Mutating a nanobody against ribonuclease VapC

The target is the bacterial ribonuclease VapC: MIYLESSALVKLVVAEPESSALRAYLAGQTGRVSSQLTRVEVLRAVRRANRPETTLRRAERTLERIALIPLDEPTLARAAALDPPALRSLDAIHLATALSIDRLHAVVTYDRRLADAAADAGLTVASPA

The starting nanobody, numbered sequentially along its chain, is: EVQVVESGGGLVQPGGSLRLSCAASGFSFDSENNYVGWYRQAPGNQHERVAIILNNGATVYPDSVKGRFTISRDNAKNTGYLQMNSLKSEDTAVYYCATSKGGGYSLSKLYWGQGTQVTVSS

Here is the predicted structure of the unmutated complex.
């Protein structure tokens, strides 16, 4: 089971230098999971990049193939309490969500702050490149 | 009209087992991505998420129940299950089922049952 944070999901939708390595890494994995927060973050990132409508539809299809954990009260409460206090709110939500997953193999992210916090919390982090 | 009904709660001794059921009506588990979740609340405590099973088979458990509780579902019966083994007094709570119509990208409303009481007492 692999947790795909929004920075990783964007690379599956929009071609970036790391996209090929990311796809190769994921090809050997089963089960993709993330937070419902990515419904906002990924689609807004595609819109900010001023991409064609086909890219937006691809983002929607990509998200439909990923199991999305709801933003429920226990997740929000844990996120509010996570260390370090300087961790940004959206990153804290991702970390709290990832920590809740049974038998998680790795968190895939390209955000250095989230990567550091996840590693400090004992999660395996990957940033294929 | 979507309805969610829990059953299977009761009184059990420490170390005992219970199986909770979550029957949904008004939509089909087969026809849409959905999630099934179990939550519990003891008096004076916050709601705790006890288990989730997602459309790809991913499961979520807090450390307090890992290895003791197992979530599953039978899509043909529109029913989710929580098998609770090795019960402890700390597991005493009202247990709620939540489910969604739809999943993945489409935001779905969460539908909640009325709850079923589980009491673990010597």
């Amino acid at each position: 089971m692999i947790y795909l944070e929004s920075s990783a999901l964007v690379k599956l939708v929009v071609a970036e230098p790391e996209s090929s390595a990311l796809r190769a890494y994921l090809a050997g994995q089963t089960g993709r999971v993330s937070s419902q927060l990515t419904r906002v973050e990924v689609l807004r990132a595609v819109r900010r990049a001023n991409r064609p409508e086909t890219t937006l539809r691809r983002a929607e299809r990509t998200l439909e193939r990923i199991a999305l954990i709801p933003l429920d009260e226990p997740t929000l409460a844990r996120a509010a309490a996570l260390d370090p206090p300087a961790l940004r709110s959206l990153d804290a939500i991702h970390l709290a969500t990832a920590l809740s997953i049974d038998r998680l193999h790795a968190v895939v992210t390209y955000d250095r702050r989230l990567a550091d916090a996840a590693a400090d919390a004992g999660l395996t982090v990957a940033s294929p490149a | 009209e979507v309805q969610v009904v829990e059953s299977g709660g009761g009184l059990v001794q420490p170390g005992g087992s219970l199986r909770l059921s979550c029957a949904a009506s008004g939509f089909s588990f087969d026809s849409e991505n959905n999630y099934v979740g179990w939550y519990r609340q003891a008096p004076g405590n916050q709601h705790e998420r006890v288990a989730i099973i997602l459309n790809n088979g991913a499961t979520v458990y807090p450390d307090s129940v890992k290895g003791r509780f197992t979530i599953s579902r039978d899509n043909a019966k529109n029913t989710g299950y929580l098998q609770m083994n090795s019960l402890k007094s700390e597991d005493t709570a009202v247990y709620y089922c939540a489910t969604s119509k739809g999943g993945g990208y489409s935001l779905s409303k969460l539908y909640w049952g009325q709850g079923t009481q589980v009491t673990v007492s010597s």

All structures and binding outcomes here are computational predictions, and none has been measured.

The first candidate carries Y105F in the nanobody's CDR3 loop. Y105 rests against the target's R39, L43, E60 and L63, and its backbone hydrogen-bonds to R39. Predicted binding is about the same, so the starting sequence remains the template, the design on which new mutations are made. Phenylalanine keeps all these contacts, which suggests that the ring does the work and the hydroxyl adds little.

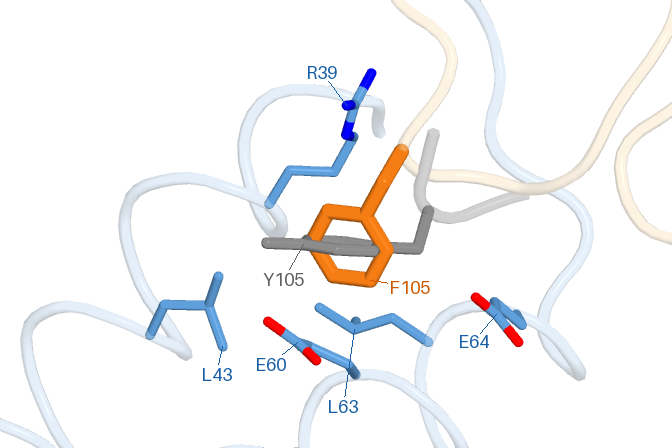
Y105F beside target R39, L43, E60, L63 and E64, with the old side chain in gray, the new one in orange and target residues in blue. The close-ups each come from a single predicted structure, whose polar contacts are dashed; the text follows the consensus of the predictions, so the two can differ.

Next come L54D, T59F and G104Y. In CDR2, L54 lies against target A67 and I69, and T59 pairs backbone to backbone with target D102. In CDR3, G104 grazes target R39, L63, E64 and L68. The candidate comes out behind in the prediction and is dropped. It has no reliable pose to inspect. Putting a charge against a hydrophobic strand is a plausible cost, but either new ring could also be responsible.

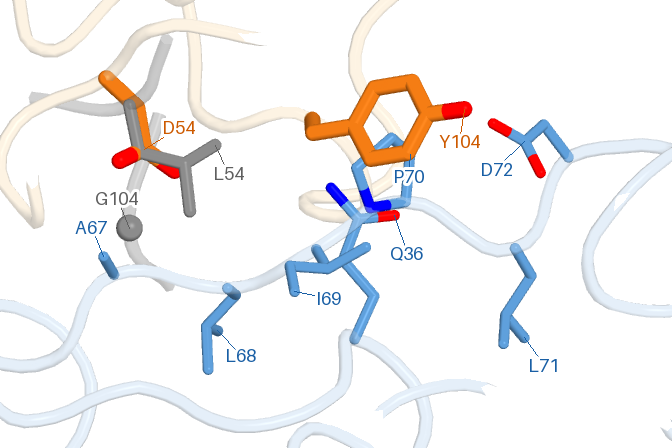
G104Y and L54D laid onto the template's pose, near target Q36 and A67 through D72.

G104K and L107P change that same glycine and a CDR3 leucine that leans on target R39. The prediction is essentially level, and the template stays. K104 reaches target E64 and P107 still touches R39, while the binder's I52 loses target P70 and its Y105 loses target L63. The gains and losses may simply cancel.

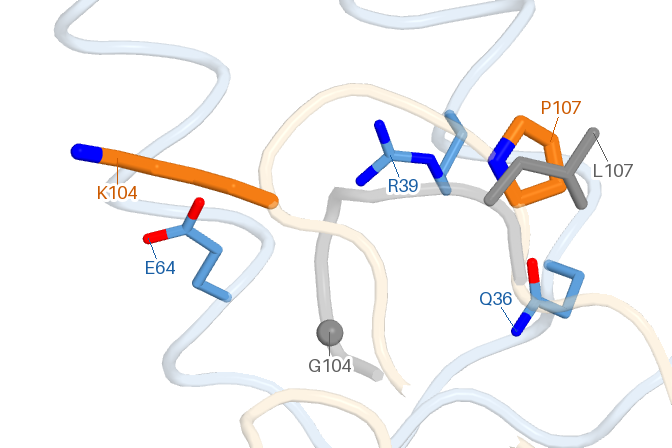
G104K and L107P near target Q36, R39 and E64, with the old binder laid onto the new pose.

L107A, on its own, trims the leucine that touches target R39. Predicted binding hardly moves, and the mutation is not kept. The alanine has no lasting contact, but the binder's S106 now hydrogen-bonds to target E64 and its N56 meets target M1. The leucine's bulk appears dispensable.

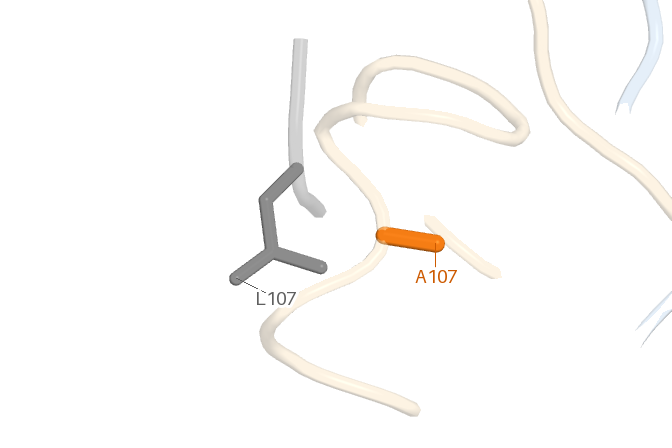
L107A with the old binder laid onto the new pose and no target residue close enough to draw.

Another candidate combines E32D, Y105F and L107A. E32, in CDR1, has no steady partner on the target, while Y105 and L107 both sit against target R39. This combination comes out ahead in the prediction and becomes the template. D32 stays clear of the target. F105 keeps the ring's contacts and adds packing and a backbone hydrogen bond to target E64, which the binder's S106 also bonds to. The A107 backbone bonds to target Q36, though binder I52 slips off target P70. CDR3 may be seating itself better, but no single mutation can take the credit: two were neutral alone, and E32D has no separate test.

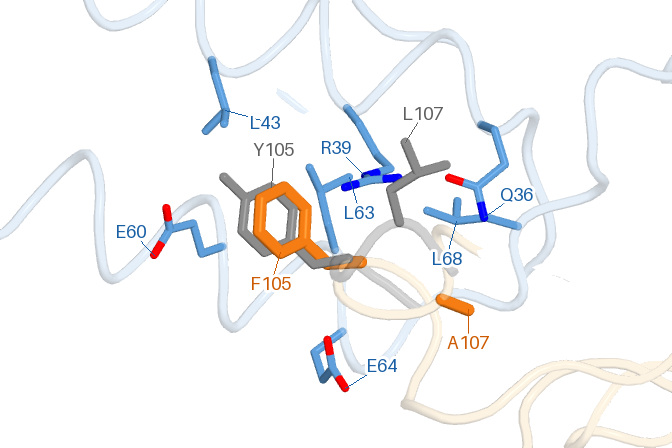
Y105F and L107A among target Q36, R39, L43, E60, L63, E64 and L68.

L54R and N56S both alter CDR2. L54 covers target A67 and I69, while N56 touches A67 and hydrogen-bonds to the backbone of target R32. Predicted binding is far weaker, so neither is kept. The model cannot place this nanobody with confidence. As with aspartate earlier, a charge at position 54 probably suits the nonpolar patch poorly, and serine may be too short to make the asparagine's bond.

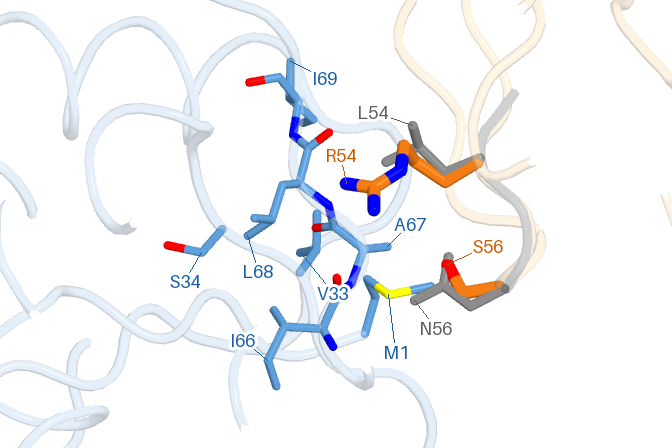
L54R and N56S laid onto the template's pose, near target M1, V33, A67 and I69.

Y61K replaces a CDR2 tyrosine lying against target D102, and comes with L110A at a CDR3 position that has no stable target contact. Predicted binding is stronger, and both mutations join the template. K61 only brushes target S100 and D102, A110 remains out of contact, and the binder's T59 gains a further hydrogen bond to D102. Lysine may suit the acidic neighborhood, although an indirect effect of L110A is also possible.

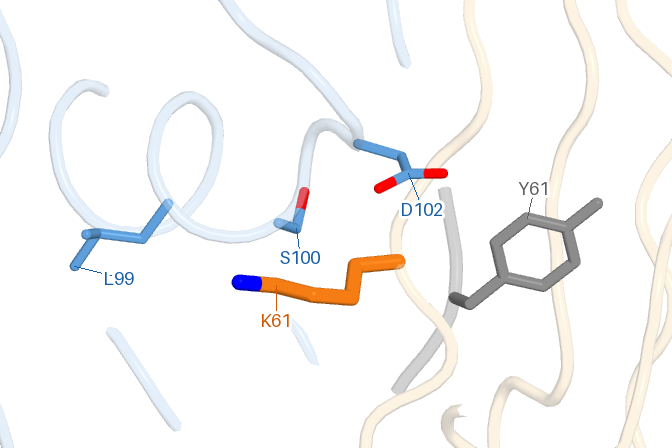
Y61K beside target L99, S100 and D102.

T59Y and G104W put aromatic rings in place of the threonine bonded to target D102 and the glycine that skims the surface around target R39 and E64. The pair falls behind in the prediction and is set aside. Y59 keeps the backbone pairing but loses the threonine's extra bond. W104 takes up the patch formed by target R39, L43, E60, L63 and E64, while the binder's F105 loses L43, L63 and its bond to R39. The rings seem to compete for one site, and new CDR1 contacts with target E64 and L68 apparently do not compensate.

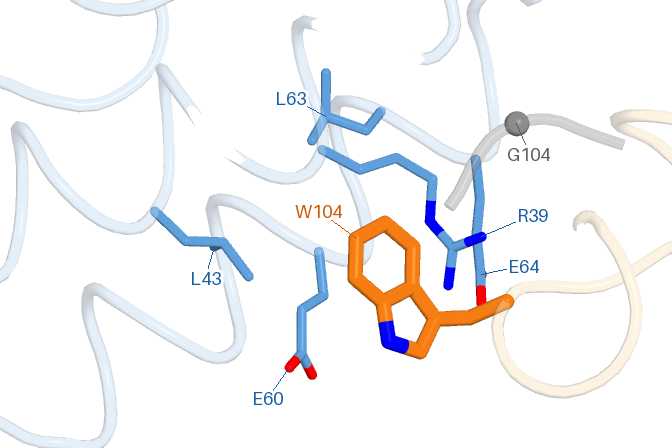
G104W near target R39, L43, E60, L63 and E64, with the old binder laid onto the new pose.

G103L gives a side chain to the neighboring CDR3 glycine, which scarcely reaches target E64. It comes out far ahead in the prediction and enters the template. L103 settles against E64, the binder's G104 backbone now bonds to target R39, F105 extends to target A59, and N56 touches target A67. The hydrogen bonds from binder F105 and S106 to E64 disappear. Leucine can lie along the nonpolar stem of a glutamate and is less flexible than glycine, so it may hold the loop in a better-fitting shape.

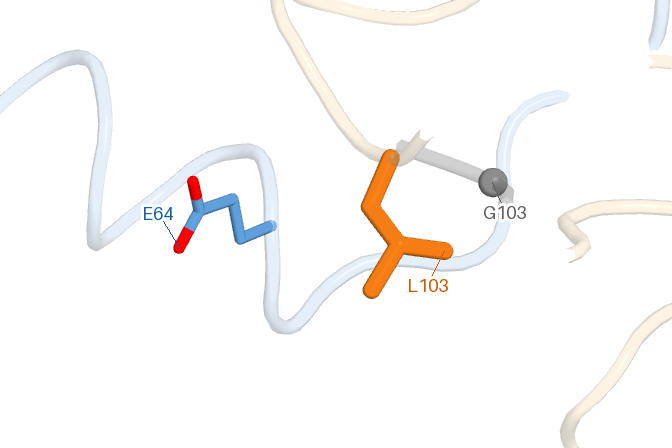
G103L beside target E64.

K61Y, F105Y and A107L restore three starting residues. K61 lightly touches target S100 and D102, F105 covers the helical patch around target L43, and the A107 backbone now bonds to target R39. Predicted binding weakens, and the template holds. Y105 adds a hydrogen bond to the L43 backbone, and L107 meets target Q36, R39 and L68. However, Y61 only grazes S100, and binder T59 loses its extra bond to D102. That loss may matter, and added contacts evidently do not guarantee a better prediction.

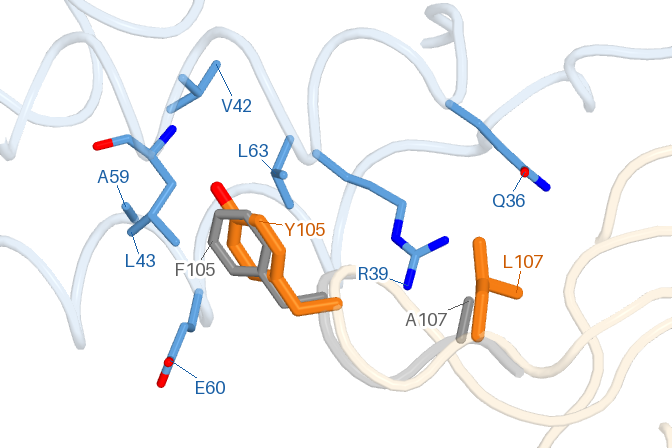
F105Y and A107L among target Q36, R39, L43, A59, E60 and L63.

G104K returns, this time alone, replacing a glycine whose backbone now bonds to target R39. The candidate lands far behind in the prediction and is discarded. K104 touches target E64, but the R39 bond is gone, as is the one from binder A107. L103 also loses E64, and F105 loses target A59. This mutation was tolerated alongside L107P in the starting loop, so the need for glycine probably belongs to the loop's present arrangement.

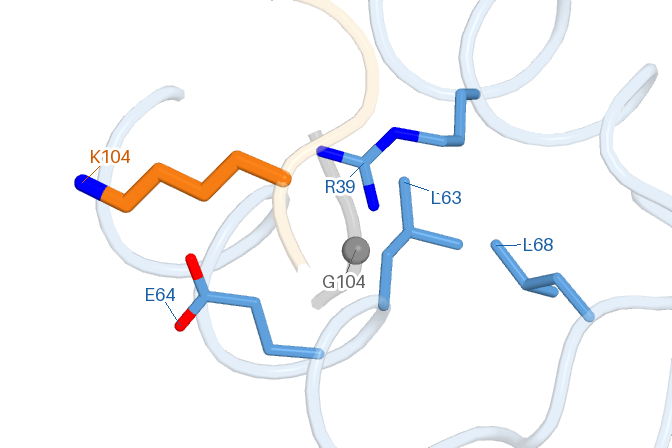
G104K near target R39, L63, E64 and L68.

Y35L, G104V and A107W change a CDR1 tyrosine resting on target P70 and two CDR3 residues whose backbones bond to target R39. Predicted binding is much weaker, and none is carried forward. L35 still touches P70, but V104 hardly meets the target and W107 finds no steady partner. The pose shifts: binder K61 gains a salt bridge to target D102, while N34 lets go of target L68 and Y39 of target D72. Crowding in CDR3 could be the cause, though Y35L may contribute.

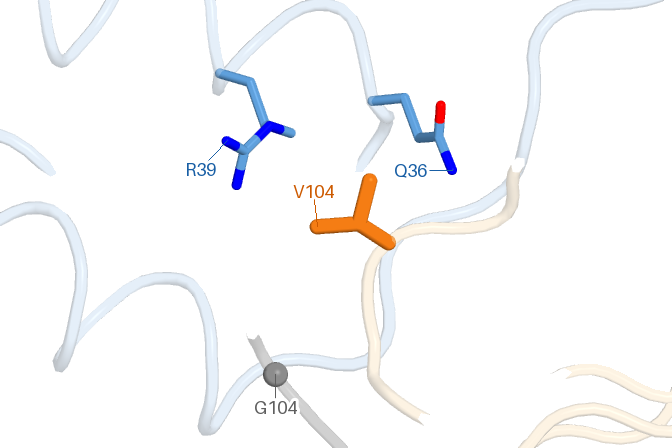
G104V near target Q36 and R39, with the old binder laid onto the new pose.

N56V is paired with A107D. N56 touches target M1 and A67 and bonds to the R32 backbone, while A107 bonds to target R39. The prediction puts this candidate far behind, leaving the template unchanged. Valine keeps the packing but has no polar side chain to bond with R32. D107 keeps its backbone bond, yet forms no salt bridge with R39, and binder G104 and F105 lose contacts with that arginine. Either mutation could account for the drop.

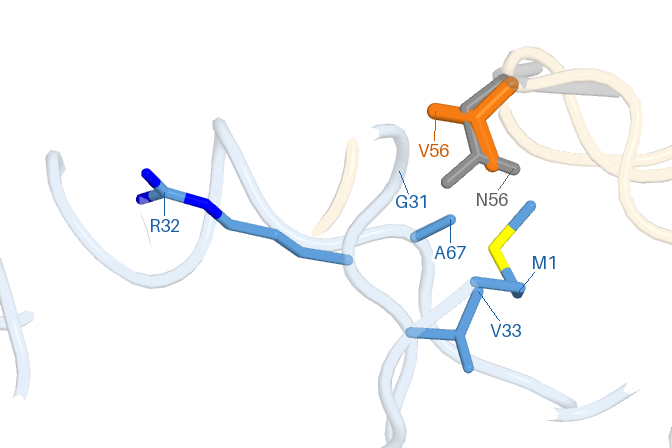
N56V among target M1, G31, R32, V33 and A67.

I52L swaps the CDR2 isoleucine, which in this template rests on target P70, for its isomer. Predicted binding is far weaker, so isoleucine stays. L52 still touches P70, but binder N34 loses its bond to target L68, L103 leaves target E64, and F105 leaves target A59. The local contact does not explain so large an effect. Perhaps isoleucine's branching helps position the surrounding loops.

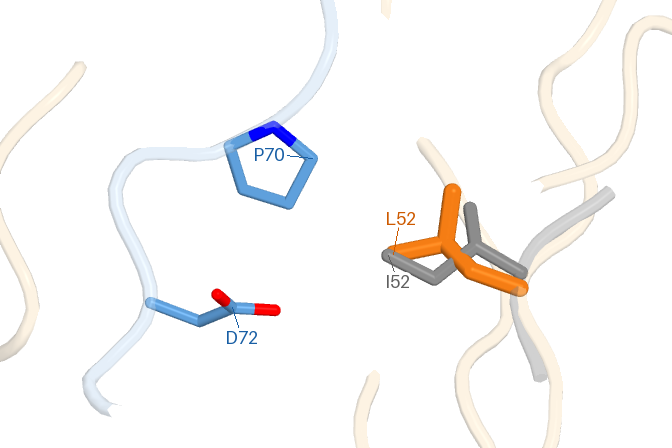
I52L beside target P70 and D72.

L103Y and G104M enlarge the leucine on target E64 and the glycine bonded to target R39. They come out far behind in the prediction and are not adopted. Y103 retains E64 and both new residues make backbone bonds to R39, but the nanobody shifts. Its F105 stops packing against R39, its Y39 stops packing against target D72, and its N34 loses the bond to target L68. The extra bulk seems to fit locally at the expense of the wider interface.

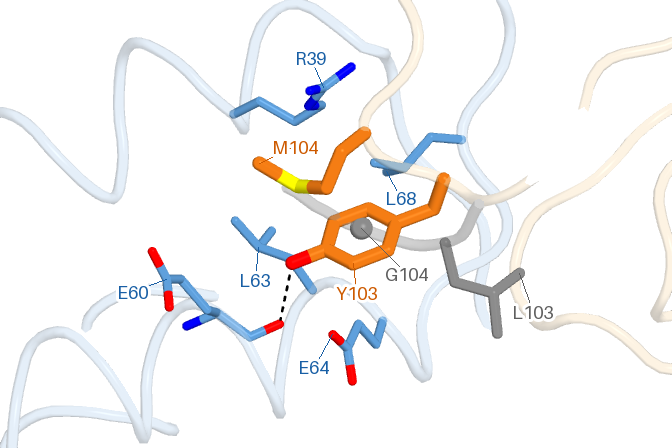
L103Y and G104M near target R39, E60, L63, E64 and L68.

I52R and A58Y change CDR2 residues that lie against target P70 and M1, respectively. Predicted binding is much weaker, and the template stands. No trustworthy pose emerges, so the cause is uncertain, but a long charged side chain and a large ring may both be hard to fit at these nonpolar contacts.

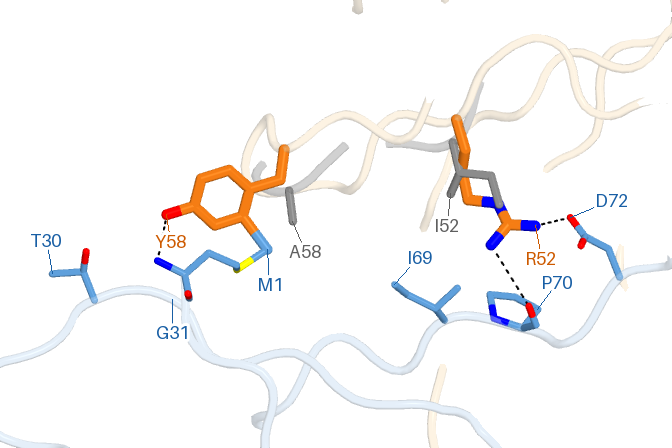
A58Y and I52R with target M1, T30, G31, I69, P70 and D72.

The best design is the template established by G103L, with predicted binding far stronger than at the start. It carries E32D, Y61K, G103L, Y105F, L107A and L110A: EVQVVESGGGLVQPGGSLRLSCAASGFSFDSDNNYVGWYRQAPGNQHERVAIILNNGATVKPDSVKGRFTISRDNAKNTGYLQMNSLKSEDTAVYYCATSKGLGFSASKAYWGQGTQVTVSS

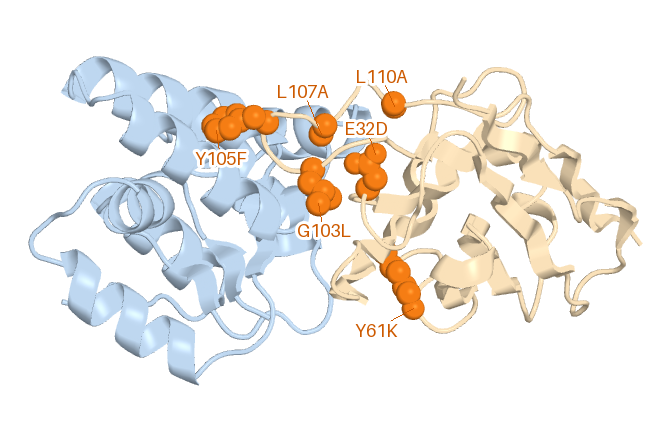
The final complex, with the target in pale blue, the binder in pale orange and side chains that differ from the start as orange spheres.

Against VapC, the predictions favor a CDR3 that offers its backbone to target R39, with leucine at 103 against target E64, glycine at 104, and an aromatic ring at 105 on the helical patch around target L43 and L63. Alanine is enough at 107. In CDR2, they favor isoleucine at 52 on target P70, a hydrophobic residue at 54 over target V33, A67 and I69, asparagine at 56 for the target R32 backbone, and threonine at 59 for target D102. Lysine at 61 may help, though among these CDR2 positions only 52 was changed alone. The binder's N34 and Y35 hold target L68 and P70, while framework Y39 and R49 engage target D72 through a hydrogen bond and a salt bridge.

The predictions argue against charges at binder positions 52 and 54, a side chain at 104 once L103 is in place, and bulk that wins a local contact while pulling the rest of the nanobody out of position.